The target is the ribosomal protein S18 acetylase RimI from Cytophagia.

Target sequence: MNTAVTIRNANLDDAALLAELGWKTFYETFAPLNNEADVKLYVDKNFTTERLIQELEDPHAIFLIAQAGDTVAGYAKLRTQLNPDAPPDTVSIELERIYSDRDFLGKSVGKTLMQASIDLAKQRGCDTLWLGVWEFNPRAIAFYEKWGFEKFSSHPFLLGTDLQTDLLYKKKLT

Starting binder sequence: IKEKMEELLNIEAKNLKEAYELIEKFYEYLKEQDLSPEELEDEMIEFMEALSEKYNLDKYFIRSLKSR

Every structure and binding outcome described here is computed rather than measured.

## Design 1: Y27H

Y27, in the binder's second helix, lies against the target's T161, D162 and L163 and hydrogen-bonds to the backbone of T161 and L163. With histidine there, predicted binding is stronger, and this becomes the working design. H27 keeps the bond to T161 and the contact with L163, while binder E24 also reaches L163. The smaller ring may fit this edge more comfortably.

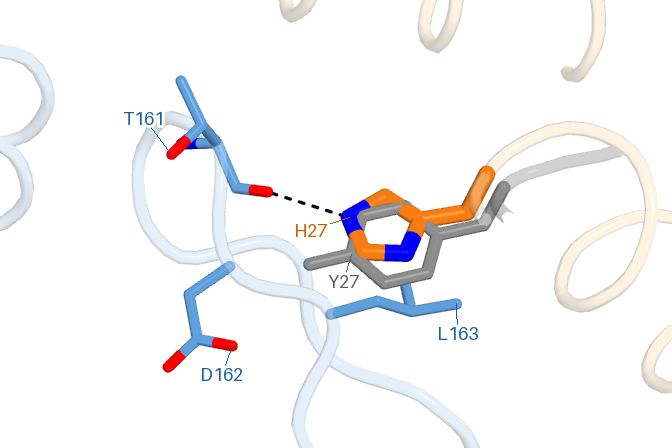
Y27H beside target T161, D162 and L163, with the old side chain gray, the new one orange and the target's residues blue. Only one of the repeated predictions is pictured each time, with dashes for its possible hydrogen bonds; the text goes by what most predictions agree on, which may be fewer bonds.

## Design 2: Y60F

Y60, in the binder's fourth helix, rests on target Q81 and N83. The change is predicted to be neutral and is not kept. F60 retains those contacts and adds target R79, suggesting that the tyrosine hydroxyl contributes little.

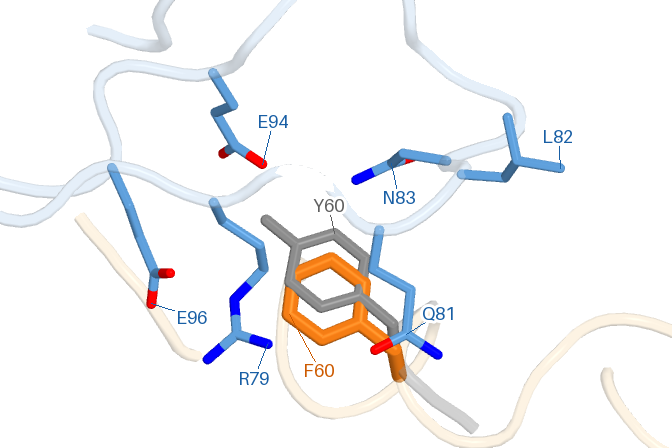
Y60F with target R79, Q81 and N83.

## Design 3: Y20R/K66E

Binder Y20, in helix 2, hydrogen-bonds to target D85 and lies against H155 and P156. K66, in helix 4, bonds through its backbone to target Y42. The pair is strongly disfavored by the calculation and is dropped. R20 and E66 form salt bridges with target D85 and R51, respectively, but position 20 loses H155, and binder L16 and M48 lose target D85 and L158. Exposed charge pairs may be poor compensation for lost packing.

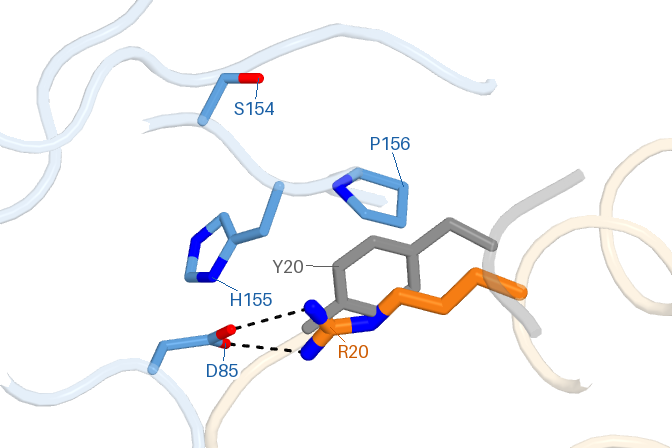
Y20R with target D85, H155 and P156.

## Design 4: P37Q/L65F

P37, in the binder's third helix, only grazes target L41 and T161. L65, in helix 4, sits against target H155 and P156 and shares a backbone hydrogen bond with L158. Predicted binding is much weaker, so neither change stays. Q37 reaches T161 and F65 keeps the backbone bond, but F65 loses H155 and binder L16 loses target D85. The rigid ring may fit poorly where leucine sat, though the two changes are not separated.

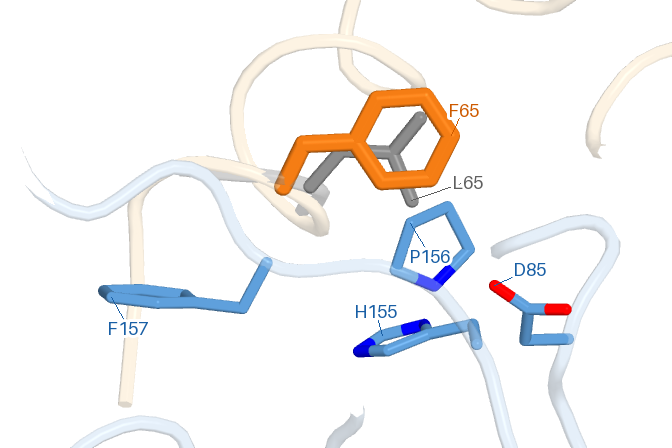
L65F with target H155, P156 and F157.

## Design 5: E41K/S64N

Binder E41, in helix 3, touches target L41 and G160 and forms a salt bridge with K45. S64, in helix 4, hydrogen-bonds to target N83. This design underperforms in silico and is set aside. K41 puts a positive charge beside K45, which also loses its salt bridge to binder D42, and N64 trades N83 for target R79. Either the charge reversal or the relocated hydrogen bond could be responsible.

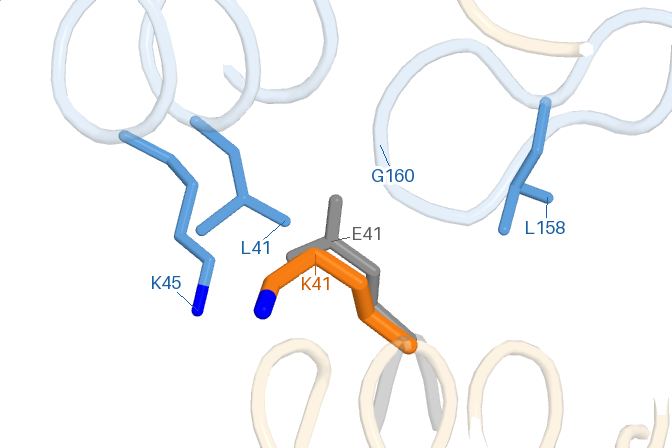
E41K with target L41, K45 and G160.

## Design 6: Y60A/F61W

In the binder's fourth helix, Y60 contacts target Q81 and N83, and F61 contacts P84. The combination is computed to be favorable and joins the working design. A60 still touches Q81, and W61 stays on P84. A large ring is evidently dispensable at 60, and tryptophan may offer the proline a broader face, but neither change is tested alone.

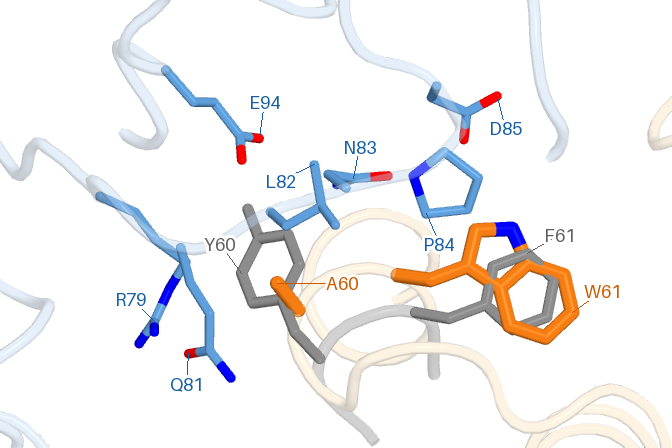
Y60A/F61W with target Q81, N83 and P84.

## Design 7: D58S/K66I

D58, in the binder loop before helix 4, touches and hydrogen-bonds to target Q81. K66 has its backbone bond to target Y42. The new design outperforms the working design in silico and replaces it. S58 bonds to the backbone of target L82, and I66 preserves the Y42 bond. Binder L57 now meets target P84, and binder R63 forms salt bridges with target E55 and E96. Shedding two charges may help this segment settle, especially as position 66 lies near target R51.

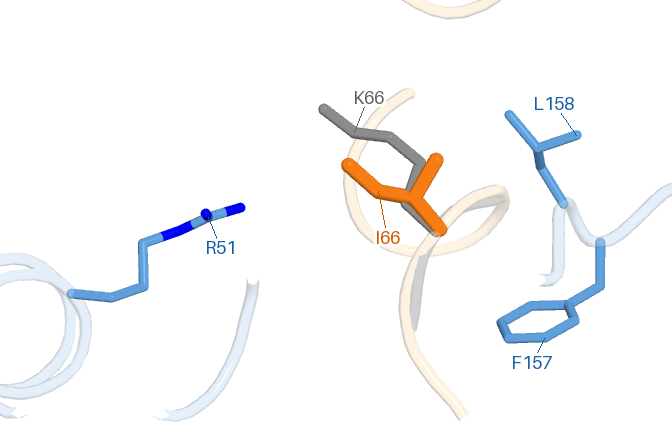
K66I with target R51, F157 and L158.

## Design 8: E41R/I45V

Binder E41 pairs with target K45 and contacts L41 and G160, while I45, also in helix 3, only brushes target K45 and L158. Predicted binding is about the same, and the working design stands. R41 lies against target L41 and K45 despite the like charge, binder D42 loses its salt bridge, and V45 makes no lasting contact. The salt bridges to K45 therefore look dispensable, which casts some suspicion on S64N in design 5.

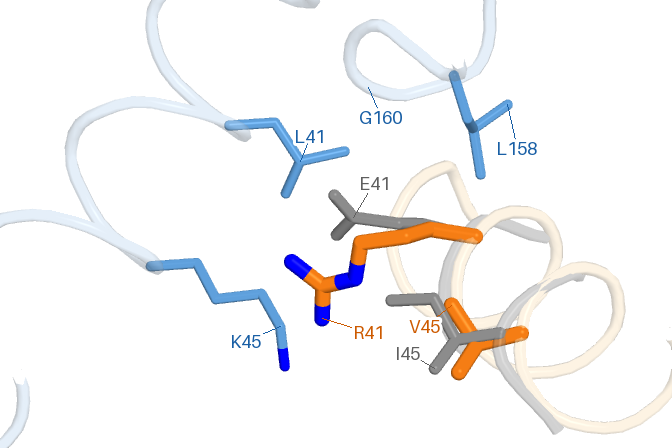
E41R/I45V with target L41, K45, L158 and G160.

## Design 9: M44W

M44, in binder helix 3, nestles against target L158 and L163. Tryptophan here is predicted to be strongly deleterious and is rejected. W44 touches both leucines, but binder I23 loses target L163, and binder R63 loses its salt bridge to target E96. The bulky ring probably crowds a patch that flexible methionine can share with its neighbors.

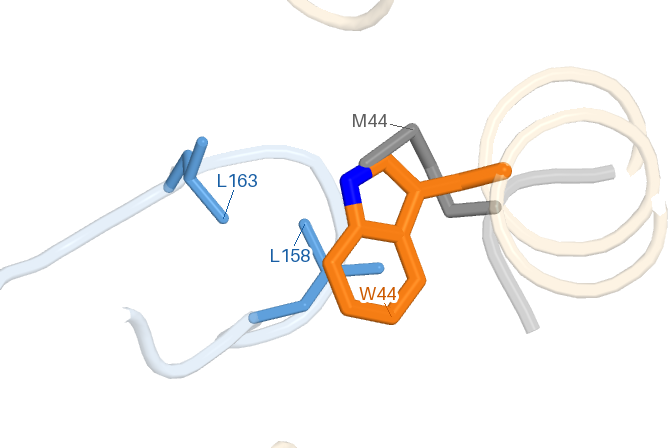
M44W with target L158 and L163.

## Design 10: E24R/K25E

In binder helix 2, E24 leans on target L163, and K25 has no persistent target contact. The calculation shows no real preference, so the changes are not adopted. R24 still touches L163 and E25 remains free. Position 24 probably contributes through the hydrocarbon part of a long side chain, whichever charge it carries.

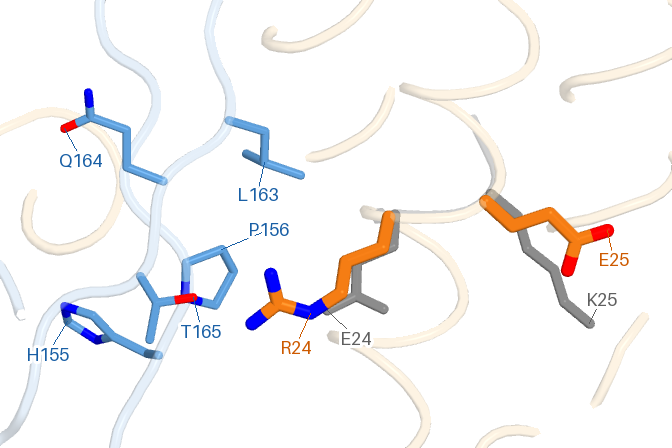
E24R/K25E with target L163, Q164 and T165.

## Design 11: I66Y/S67Y

Binder I66 makes the backbone bond to target Y42, and S67, in the terminal loop, hydrogen-bonds to target E96 and R97. Predicted binding is weaker, and the pair is discarded. Y66 loses its bond and only skims the surface, while Y67 bonds to target N46 and R51 instead of its former partners. Two large rings may be unable to follow the path of the original tail.

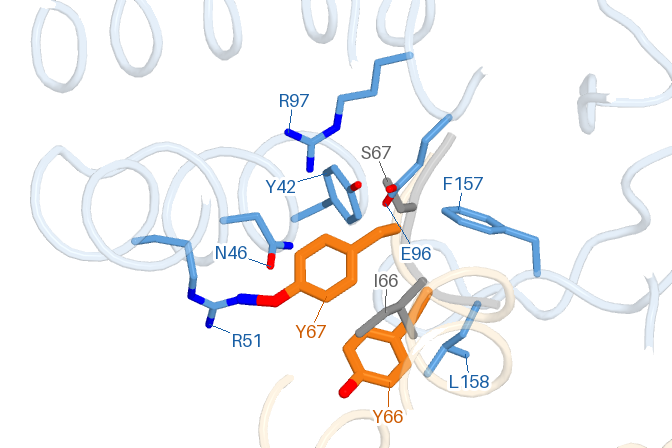
I66Y/S67Y with target Y42, N46, R51, E96 and R97.

## Design 12: A60H/R63F

Binder A60 touches target R79 and Q81 and bonds through its backbone to N83. R63, in the same helix, forms salt bridges with target E55 and E96 amid the positive R51, K77, R79 and R97. These changes are computed to be highly unfavorable and go no further. H60 hydrogen-bonds to Q81 and F63 rests on R79 and E96, but the salt bridges vanish, as does the bond from binder S58 to target L82. Since position 60 has accommodated rings before, losing the arginine is the likelier cause.

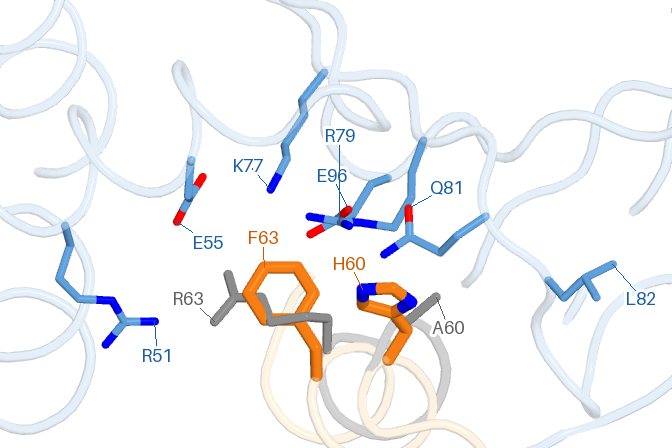
A60H/R63F with target E55, R79, Q81 and E96.

## Design 13: L65R/R68Y

Binder L65 contacts target H155, P156 and the backbone of L158. The terminal R68 sits among target F30, W134 and F157, forms a salt bridge with D166, and hydrogen-bonds to Q164 and, through its backbone, to Y99. The design underperforms by a wide margin in silico and is abandoned. The binder docks differently: R65 takes over the pocket that held R68, while Y68 moves to target G110, F143 and Y144. The pocket seems to attract arginine, with aromatic walls and an acidic partner, even at the expense of other contacts.

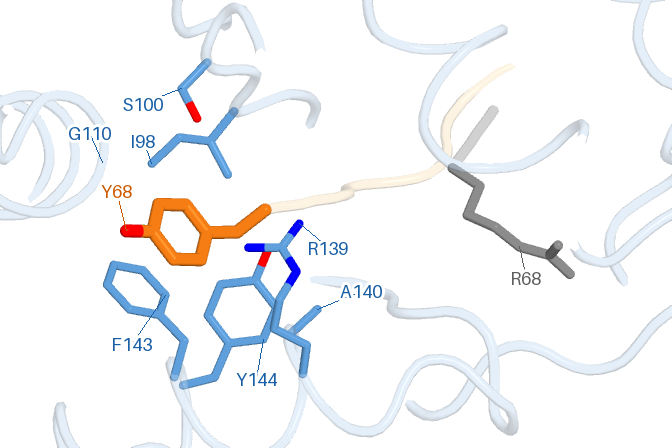
R68Y with target G110, R139, F143 and Y144, the old binder overlaid on the new pose.

## Design 14: P37M/E41N

In binder helix 3, P37 touches target T161, and E41 contacts target L41 and G160 and pairs with K45. The calculation favors these changes, and both enter the working design. M37 extends to target A37 and D38 while keeping T161. N41 hydrogen-bonds to K45 and to the backbone of G160. Together they appear to tie the binder more closely to a target helix and the neighboring loop, although their separate contributions are unknown.

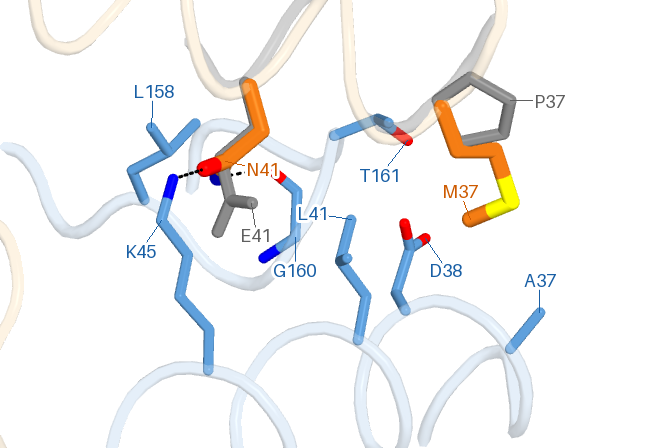
P37M/E41N with target A37, D38, K45, G160 and T161.

## Design 15: I23A/M37E

Binder I23, in helix 2, contacts target L163, and M37 spans target A37, D38 and T161. Predicted binding is far weaker, and the working design is unchanged. The binder moves to another position, leaving A23 and E37 only glancing contacts with target P138 and K146. Removing hydrophobic bulk at 23 and introducing an acid where it would face D38 could each destabilize the original arrangement.

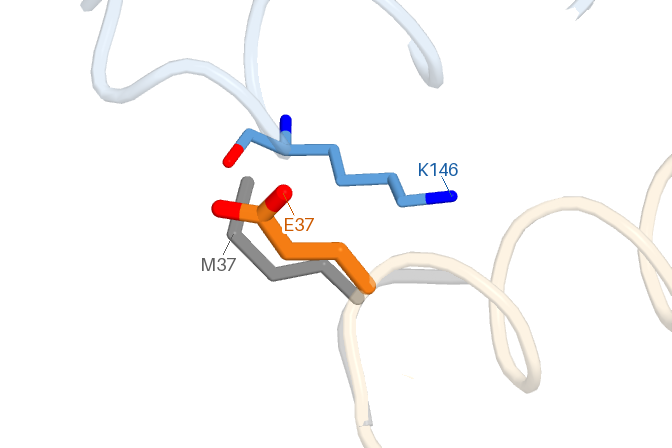
M37E with target K146, the old binder overlaid on the new pose.

## Design 16: M37Y/S64D

Binder M37 lies against target A37, D38 and T161, while S64 hydrogen-bonds to target N83 and, through its backbone, to H155. The pair is predicted to be deleterious and is not retained. Y37 keeps the methionine's contacts. D64 still bonds to N83, but loses the backbone bond and brings negative charge near target E94 and E96, making it the more plausible cause.

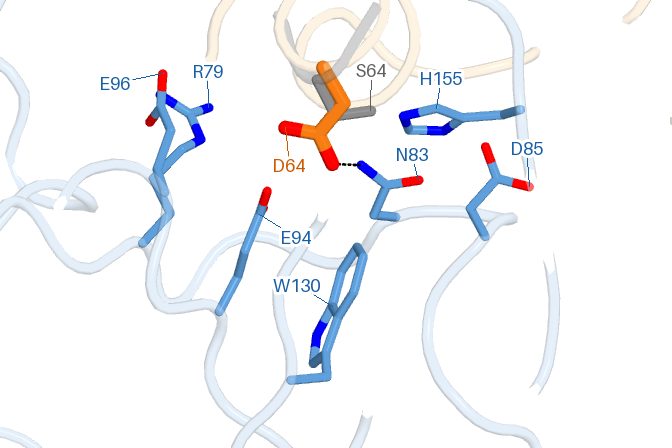
S64D with target N83, E94, E96 and H155.

## Design 17: L16G/M44F

Binder L16, in helix 2, covers target P84 and D85, and M44 contacts target L158 and L163. This combination is disfavored by the calculation and is left out. G16 has no stable contact, and glycine may also loosen the helix. F44 reaches both leucines, but binder I23 and E24 lose L163, and binder M48 loses L158. As with tryptophan, a ring at 44 seems to displace its neighbors.

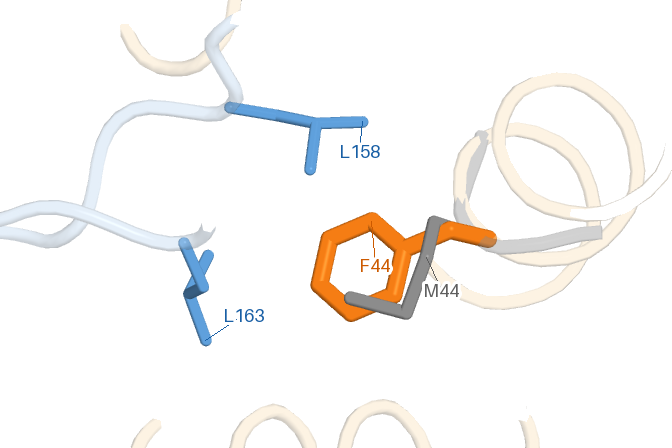
M44F with target L158 and L163.

## Design 18: Y20L/E24D

Binder Y20 bonds to target D85 and rests on H155 and P156, while E24 touches target L163. The changes are computed to be unfavorable and are not carried forward. L20 keeps only P156, the shorter D24 scarcely reaches L163, and binder L16 loses D85. Tyrosine probably suits position 20 because it supplies both a flat packing face and a hydrogen bond.

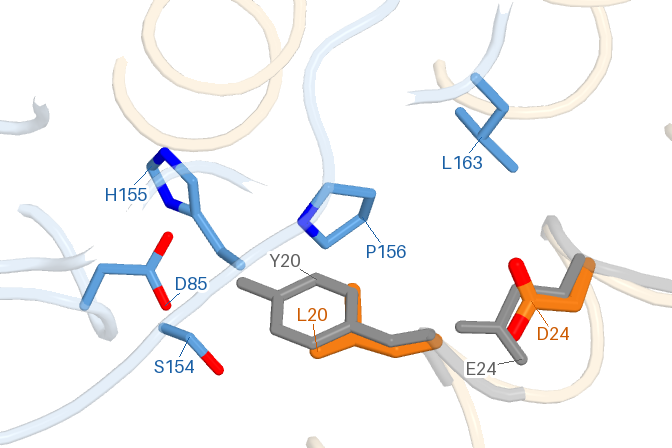
Y20L/E24D with target D85, H155, P156 and L163.

## The resulting binder

The best design overall is design 14, which carries Y27H/P37M/E41N/D58S/Y60A/F61W/K66I. Its predicted binding is much stronger than that of the starting binder, and its interface is modelled with confidence.

Final binder sequence: IKEKMEELLNIEAKNLKEAYELIEKFHEYLKEQDLSMEELNDEMIEFMEALSEKYNLSKAWIRSLISR

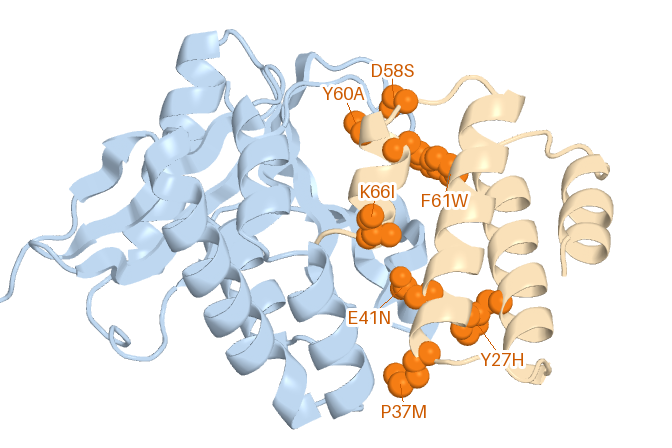
The whole final complex, with the target pale blue, the binder pale orange and the side chains that differ from the start as orange spheres.

## What the target wants

The predictions favor a binder tail that reaches into the target's aromatic pocket, with R68 among F30, W134 and F157 and paired with D166. Leading up to it, they favor binder R63 between target E55 and E96, small polar serines at 64 and 67, leucine at 65 against target H155 and P156, and isoleucine at 66 with its backbone bonded to target Y42.

Around target L158 and L163, the calculations prefer aliphatic or flexible side chains, as in binder I23, M44 and M48, with a long side chain at 24 and histidine at 27. Binder M37 and N41 suit the surface formed by target D38, K45, G160 and T161. The target loop from Q81 to D85 is well served by binder L16, Y20, S58 and W61, with alanine sufficient at 60.

The predictions argue against aromatic rings at binder position 44 or in place of the residues at 63 and 65 to 68, against acids at 37 or 64, and against trimming 16, 20 or 23. Most of these preferences come from paired changes, so they are less certain than those for histidine at 27 and for methionine over tryptophan at 44.